The binder covers a long surface of the transcriptional regulator MraZ from Clostridia, from a largely polar strand and its neighboring loops to a hydrophobic, acid-fringed stretch at the C-terminus. It is a 91-residue minibinder with two helices. All structures and effects on binding described here come from computation, not experiment.

Target sequence: MSMGMIGESNHGLDAKGRLIIPIRFRQELGDKFVLCNGMDHNIDVYPEAEWTKFAEKLAALPKSNFQARRLRDFYEGSAVVCEMDSQYRIVIPQKLREYAGIDREVVMIGHTDTVAIWDKAAWDKINSPEEIDLKEIAEIGELFNI

Starting binder: SEIEKIIARILRQKRKIIRKIARLKTDIAWYKLELEVLKNFPEQSALIREWLSKAEAEKAFFQKLLEKVLLIEVKAYEQLAEEEAEEGENN

Predicted starting complex, target first:
């Protein structure tokens, strides 16, 4: 009677790249889950059952199609099985952190059946691509002696 | 008109500033909650405290910038009103 994994939250990684899994995700992620490349230079997180479904879809792609083989390599080649430790932490492998541009701050975003992990700065740029123009504000302020 | 273009420009920046402050408020709230959870994780606690301090400073900066932008907005609308009154006199 799960509402699924929803919402977003900010989290810090320690020096070893460990992430504490939020309590709202622990039950639905379960004992084993998979981290892999996400299409948008994020990390995708699949509970074991959801990974199995996804991997079956990838395996059904035509083997003769070059792009299909690259897609399988992209997802399956980056995939790592994770288990939470006794403190509900996982290690995000360095290769996945490099792919996603993750340093220390991440955003975890629930997608009902899966989770996305983004670098915080990259996530913010996508959500608010327009920058505040301090020079324009100063120029307009000068017109009014402000 | 020229003053109307200026008003549109400053209003666009005002909206961006308000959104930035709202995001910083949300981040600050999450950092404070994380610090309660991270009592037994000194390395991650130190990181969150650093980020919280930075976010608080950034929020204060944009709050002051918003005060300046609001004053500019008032002055720009006062000028628009003066220009409209002068047009009415000449007609």
């Amino acid at each position: 009677m799960s509402m699924g994994m929803i919402g977003e939250s900010n989290h810090g990684l320690d020096a070893k790249g460990r992430l504490i899994i939020p309590i709202r995700f622990r039950q639905e992620l379960g004992d084993k889950f998979v981290l892999c490349n996400g299409m948008d230079h994020n990390i995708d997180v699949y509970p074991e059952a959801e990974w199995t479904k996804f991997a079956e879809k990838l395996a059904a792609l035509p083997k003769s199609n070059f792009q299909a083989r690259r897609l399988r390599d992209f997802y399956e080649g980056s995939a790592v099985v994770c288990e939470m430790d006794s403190q509900y932490r996982i290690v995000i492998p360095q290769k996945l952190r490099e792919y996603a541009g993750i340093d220390r701050e991440v955003v975890m975003i629930g997608h009902t059946d899966t989770v996305a992990i983004w670098d915080k700065a990259a996530w913010d740029k996508i959500n608010s691509p327009e920058e505040i123009d301090l020079k324009e504000i100063a120029e307009i302020g000068e017109l009014f002696n402000i | 008109s020229e003053i109307e273009k200026i008003i549109a420009r400053i209003l666009r920046q005002k909206r961006k500033i308000i959104r930035k402050i709202a995001r910083l408020k949300t981040d600050i709230a999450w950092y404070k909650l994380e610090l309660e959870v991270l009592k037994n994780f000194p390395e991650q606690s130190a990181l969150i405290r650093e980020w919280l301090s930075k976010a608080e400073a950034e929020k204060a900066f944009f709050q002051k910038l918003l005060e300046k932008v609001l004053l500019i907005e008032v002055k720009a609308y006062e000028q628009l009103a003066e220009e409209e009154a002068e047009e009415g006199e000449n007609n």

Each mutant is built on the working design, the best binder so far. Target residues are labeled as such, and all others belong to the binder.

## Position 4

Glu4 has no steady hold on the target, so how does a mutant with lysine in its place fare? About equally, by prediction. Lysine makes no lasting contact either, which probably explains why reversing the charge matters little.

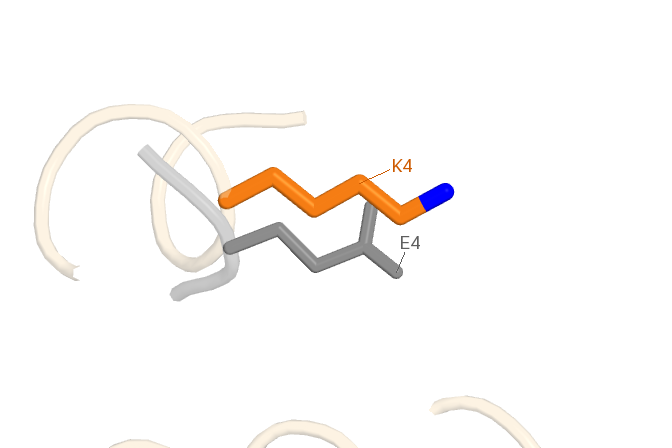
Lysine (orange) in place of Glu4 (gray), with no target residue (blue in other close-ups) near enough to draw. Here and below, any dashes link polar atoms that lie close in one sampled model; some don't hold up in repeat predictions, and the text doesn't count them.

## Positions 9 and 71

Arg9 forms a salt bridge with target Glu136 and touches target Ile140, while Leu71 meets target Ile146. Is glutamine in place of Arg9, with glycine in place of Leu71, harmful or helpful? Harmful, the prediction suggests. The mutant cannot be placed reliably on the target. Losing the charge could be responsible, as could putting flexible glycine in a helix.

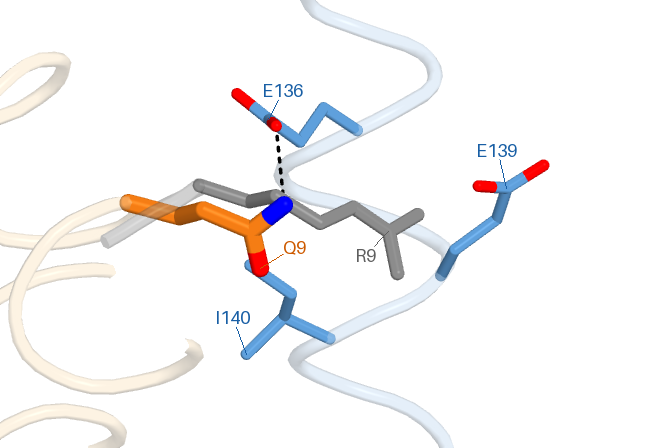
Glutamine in place of Arg9, with target Glu136, Glu139 and Ile140.

## Position 41

Phe41, in the loop between the helices, rests on target Ile20 and Gln87. Does histidine in its place improve binding? No, predicted binding is about the same. Histidine keeps only the contact with target Gln87, so the more hydrophobic ring seems dispensable.

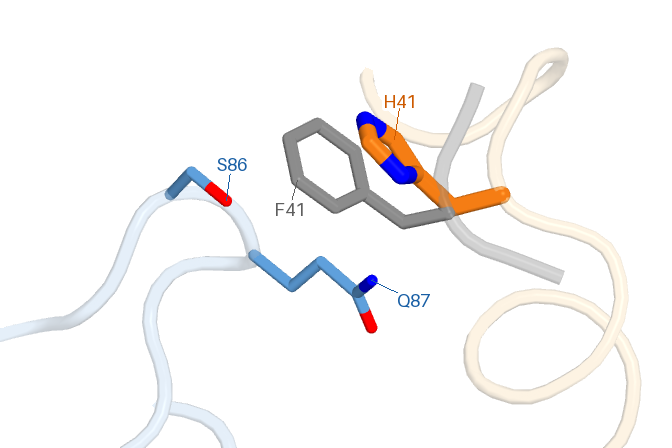
Histidine in place of Phe41, with target Ser86 and Gln87 and the old binder overlaid on the new pose.

## Position 34

Glu34 hydrogen-bonds to target His11. Can a mutant with aspartate in its place out-bind the working design? No, the prediction is a tie. The shorter acid only grazes target Asn10 and His11, but gains elsewhere, including a salt bridge from Arg23 to target Glu8, may compensate.

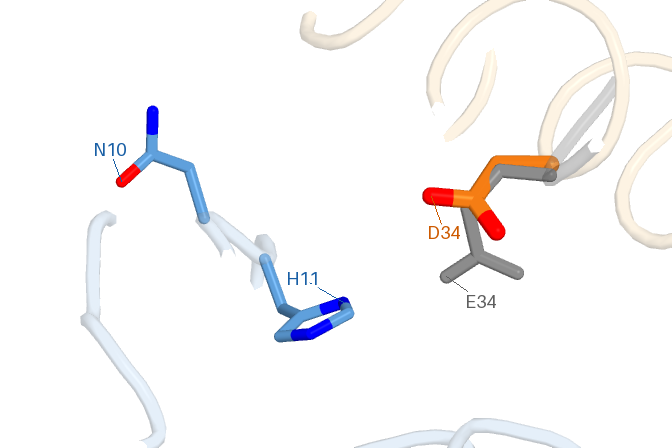
Aspartate in place of Glu34, near target Asn10 and His11.

## Positions 27 and 31

Asp27 bonds with target Asn10 and Lys120 but lies near the like-charged target Asp124, and Tyr31 hydrogen-bonds to target Glu105. How does serine in place of Asp27, with leucine in place of Tyr31, fare? About equally in the model. Serine has no steady partner and leucine just brushes target His11, suggesting that the old polar bonds are replaceable.

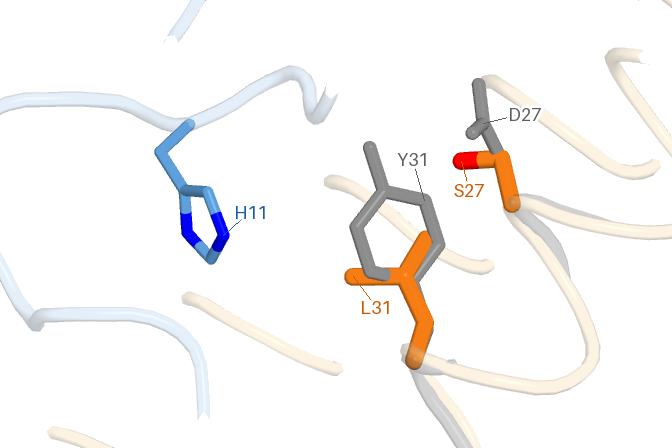
Serine in place of Asp27 and leucine in place of Tyr31, with target His11 and the old binder overlaid on the new pose.

## Positions 3 and 71

Ile3 touches target Phe144, and Leu71 touches target Ile146. Is valine in place of Ile3, with arginine in place of Leu71, harmful or helpful? Neither, as computed. Valine loses its contact, while arginine still lies against target Ile146, probably through its hydrocarbon stem.

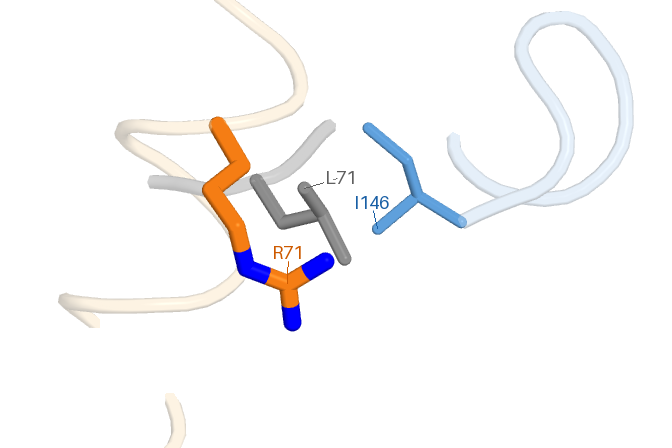
Arginine in place of Leu71, beside target Ile146.

## Positions 33 and 34

Leu33 has no steady partner, and Glu34 bonds to target His11. Does glutamate in place of Leu33, with aspartate in place of Glu34, improve binding? Yes, an improvement is predicted, and this becomes the working design. Both acids form salt bridges with target Arg24, and Glu33 also touches target Ile23. Since Asp34 alone ties, the gain appears to need Glu33, by itself or with its neighbor.

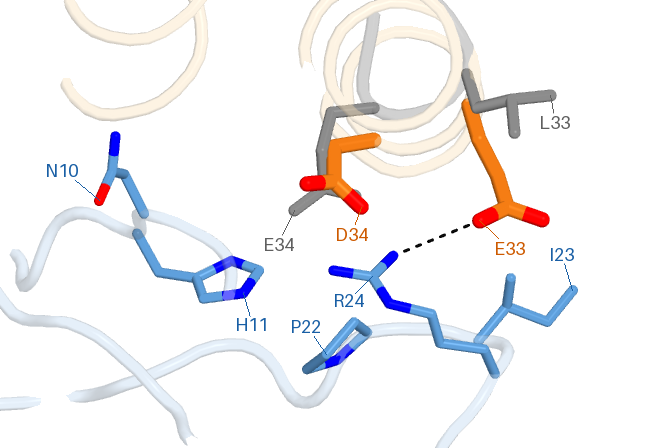
Glutamate in place of Leu33 and aspartate in place of Glu34, with target His11, Ile23 and Arg24.

## Positions 3 and 10

Ile3 and Ile10 lie against target Phe144 and Ile140, respectively. Can a mutant with methionine in place of Ile3 and arginine in place of Ile10 out-bind the working design? No, it is predicted to fall far short. No dependable bound arrangement emerges. A charge pushed into a hydrophobic patch at position 10 is the likelier cause, though it is not tested alone.

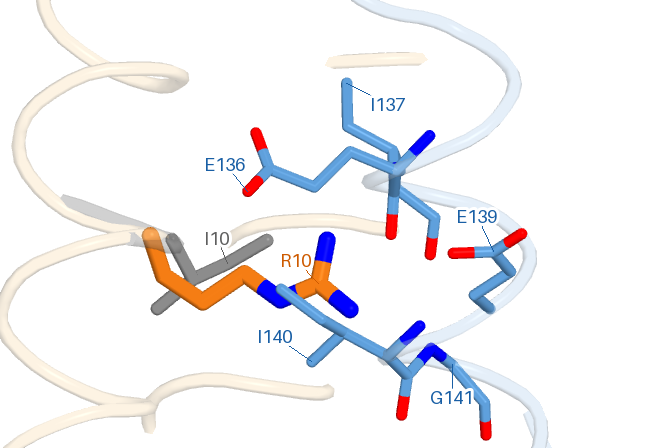
Arginine in place of Ile10, overlaid on the earlier pose near target Ile137, Ile140 and Gly141.

## Positions 20 and 33

Lys20 leans on target Ile132, while Glu33 engages target Ile23 and Arg24. How does arginine in place of Lys20, with alanine in place of Glu33, fare? Worse, by prediction. Arginine keeps its contact, but alanine makes none, and Asp34 also loses its salt bridge. Giving up the pairing with target Arg24 plausibly contributes.

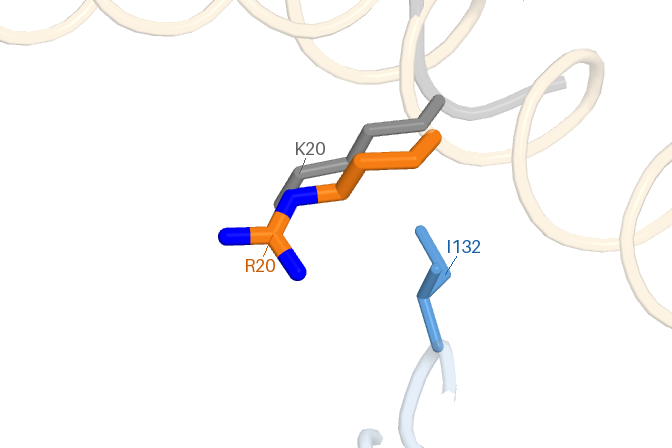
Arginine in place of Lys20, beside target Ile132.

## Positions 16 and 43

Lys16 touches target Glu130 and Ile132 and bonds to the backbone of target Glu131, while Glu43 skims target Asp14, Ala15 and Arg104. Is arginine in place of Lys16, with glutamine in place of Glu43, harmful or helpful? Harmful, according to the model. Arginine gains a salt bridge to target Glu130, and glutamine bonds to the backbone of target Ala15. These gains may be outweighed as position 16 leaves target Ile132 and Glu33 loses its salt bridge.

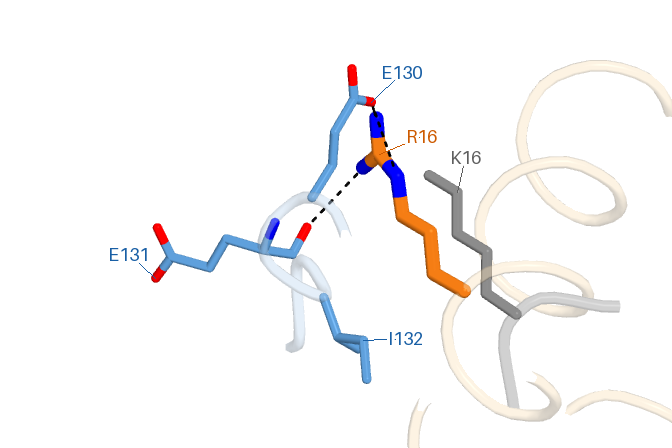
Arginine in place of Lys16, with target Glu130, Glu131 and Ile132.

## Position 43

Does arginine in place of Glu43, at the fringe near target Asp14, Ala15 and Arg104, improve binding? No, a regression is predicted. Arginine merely brushes target Ala15 and does not pair with the nearby acid. The cost may be indirect, since Trp30, Tyr31 and Asp34 all lose contacts.

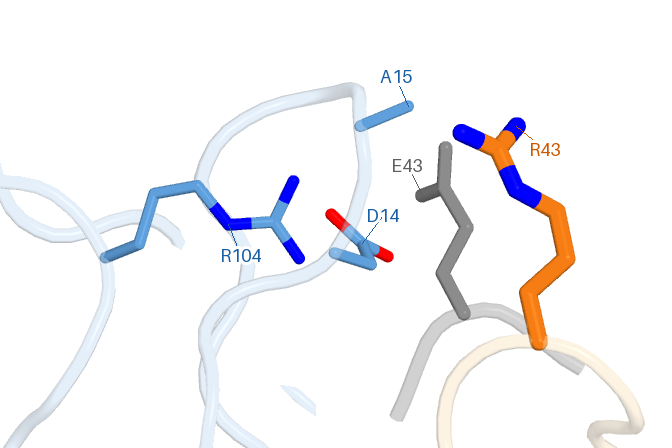
Arginine in place of Glu43, with target Asp14, Ala15 and Arg104.

## Positions 3 and 27

Ile3 touches target Phe144, and Asp27 now lacks a steady partner. Can a mutant with methionine in place of Ile3 and asparagine in place of Asp27 out-bind the working design? Yes, by prediction it can, and both substitutions are kept. Methionine stays on target Phe144, asparagine grazes target Glu8, and Ile10 reaches target Ile137. Removing a negative charge near an acid may help, but neither substitution can take sole credit. The tolerance of methionine also points to Arg10 as the earlier problem.

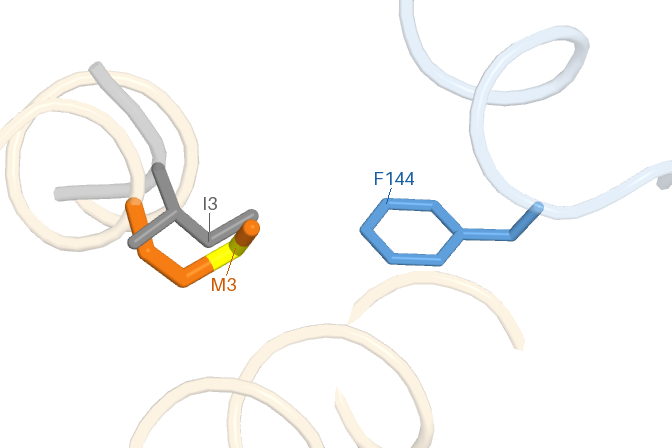
Methionine in place of Ile3, beside target Phe144.

## Positions 6 and 44

Ile6 meets target Leu143, and Gln44 lies on target Gly12 and Asp14. How does leucine in place of Ile6, with lysine in place of Gln44, fare? Far worse, as modelled. Leucine shifts to target Ile140 and Phe144, and lysine to target Gln87. Leu38 and Phe41 both leave target Ile20, a loss of hydrophobic contact that may contribute.

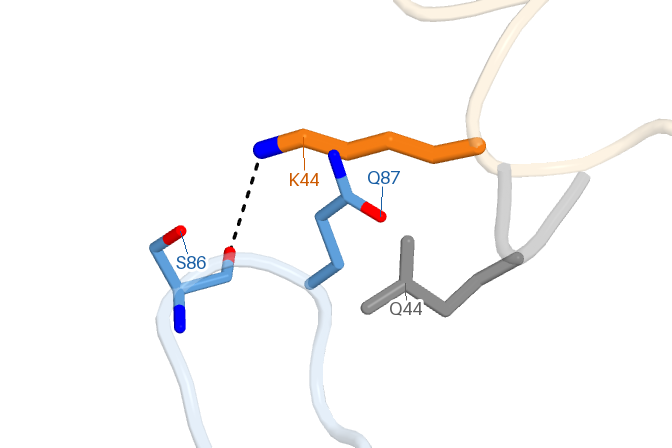
Lysine in place of Gln44, with target Ser86 and Gln87 and the old binder overlaid on the new pose.

## Positions 13 and 47

Gln13 touches target Ile137 and hydrogen-bonds to target Glu136 and the backbone of target Asp133, while Leu47 rests on target Glu105. Is tryptophan in place of Gln13, with histidine in place of Leu47, harmful or helpful? Very harmful, the prediction suggests. Tryptophan still bonds to target Glu136 but loses the backbone bond, and histidine scarcely reaches target Arg104 and Glu105. Ile6, Arg9 and Ile10 lose contacts, so the bulky tryptophan may be displacing its neighbors.

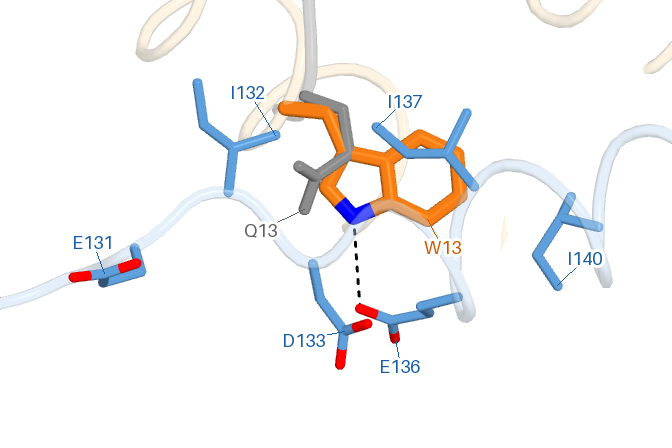
Tryptophan in place of Gln13, with target Asp133, Glu136, Ile137 and Ile140.

## Positions 9 and 33

Arg9 pairs with target Glu136, and Glu33 touches target Ile23. Does glutamate in place of Arg9, with proline in place of Glu33, improve binding? No, computed binding is worse. Glu9 faces a like charge in target Glu136, which also loses its bond to Gln13. Proline makes no steady contact and tends to disrupt helices, so either substitution could be at fault.

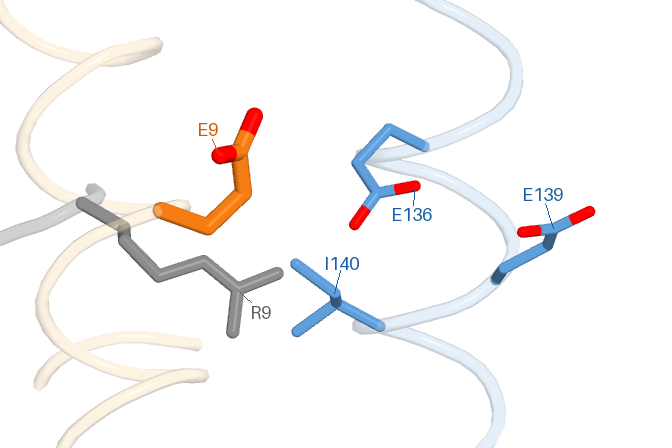
Glutamate in place of Arg9, with target Glu136, Glu139 and Ile140.

## Position 44

Gln44, early in the second helix, lies on target Gly12 and Asp14. Can a mutant with serine in its place out-bind the working design? Yes, it is predicted to, and serine is carried forward. It hydrogen-bonds to target Gln87, while Arg23 pairs with target Glu8 and both Asn27 and Trp30 settle on target Ser9. The smaller side chain may let the binder sit better along the strand, although Glu33 leaves target Ile23.

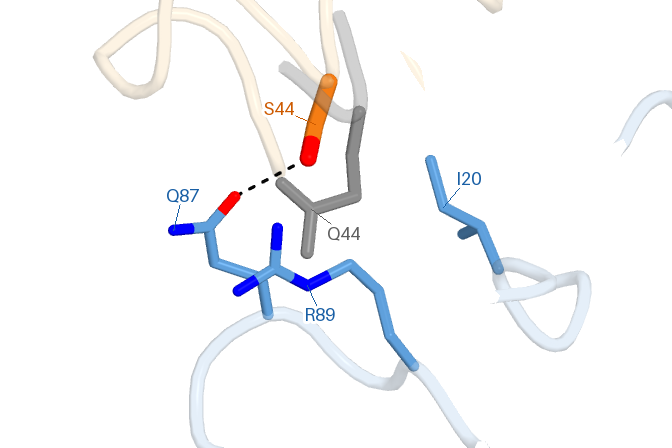
Serine in place of Gln44, with target Ile20, Gln87 and Arg89 and the old binder overlaid on the new pose.

## Position 20

Lys20 lies against target Ile132, so how does isoleucine in its place fare? Far worse, by prediction. Isoleucine touches the same residue, while Asn27 loses a bond to the backbone of target Glu8 and Glu43 gains a salt bridge to target Arg18. These contacts do not explain so large a drop.

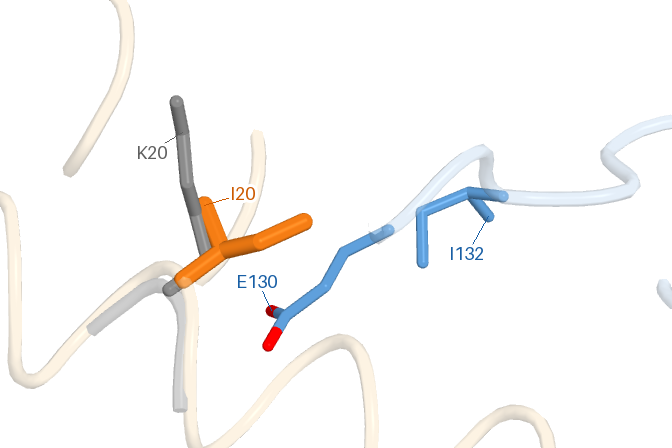
Isoleucine in place of Lys20, with target Glu130 and Ile132.

## Positions 13 and 51

Gln13 bonds to target Asp133 and Glu136, and Trp51 covers target Asn10, His11, Gly12 and Glu105. Is arginine in place of Gln13, with aspartate in place of Trp51, harmful or helpful? Harmful, as computed. Arginine forms a salt bridge with target Glu136 but gives up the backbone of target Asp133. Aspartate bonds to the backbone of target Gly12, yet covers less surface and brings a negative charge near target Glu105. Either trade could account for the loss.

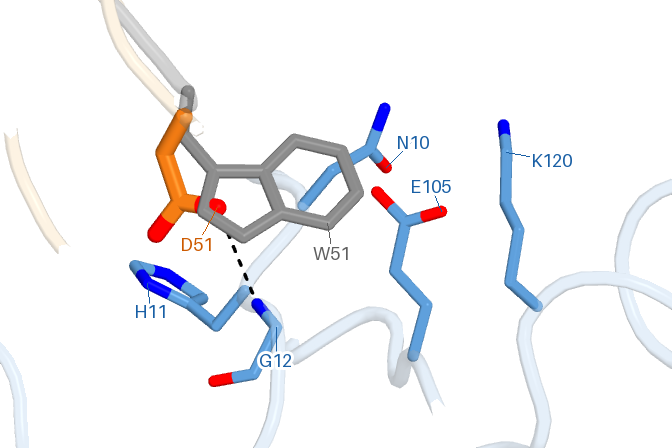
Aspartate in place of Trp51, with target Asn10, His11, Gly12 and Glu105.

## The resulting design

The best design overall has methionine in place of Ile3, asparagine in place of Asp27, glutamate in place of Leu33, aspartate in place of Glu34 and serine in place of Gln44. It is predicted to bind far better than the starting binder, with a confidently modelled interface.

Final binder: SEMEKIIARILRQKRKIIRKIARLKTNIAWYKEDLEVLKNFPESSALIREWLSKAEAEKAFFQKLLEKVLLIEVKAYEQLAEEEAEEGENN

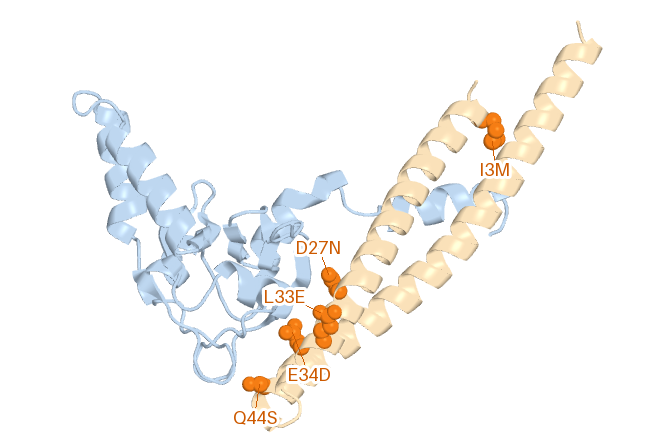
The final complex, with the target pale blue, the binder pale orange and the side chains that differ from the start as orange spheres.

## What MraZ wants from a binder

The predictions favor hydrophobic cover for the target's C-terminal stretch. Met3, Ile6, Ile10 and Ile17 on one helix, with Phe61, Phe62, Leu65, Val69 and Ile72 on the other, cover nonpolar side chains from target Ile132 to Ile146. Along the edge, the favored residues are Arg9 opposite target Glu136, Gln13 reaching the target backbone, and Lys16 and Lys20 against target Ile132.

Around the target's strand and loops, they favor the broad rings of Trp30 and Trp51, a neutral polar residue at 27, Leu38 on target Ile20, and a small hydrogen-bonding residue at 44. Acids at 33 and 34 suit the nearby basic patch, though their partners shift: in the final model, Asp34 pairs with target Arg26 and Glu33 has no steady contact.

The predictions argue most directly against isoleucine at 20 and arginine at 43. Paired substitutions, which are less conclusive, also warn against a charge at 10, an acid at 9 or 51, larger residues at 13, lysine at 44, and glycine or proline within the helices.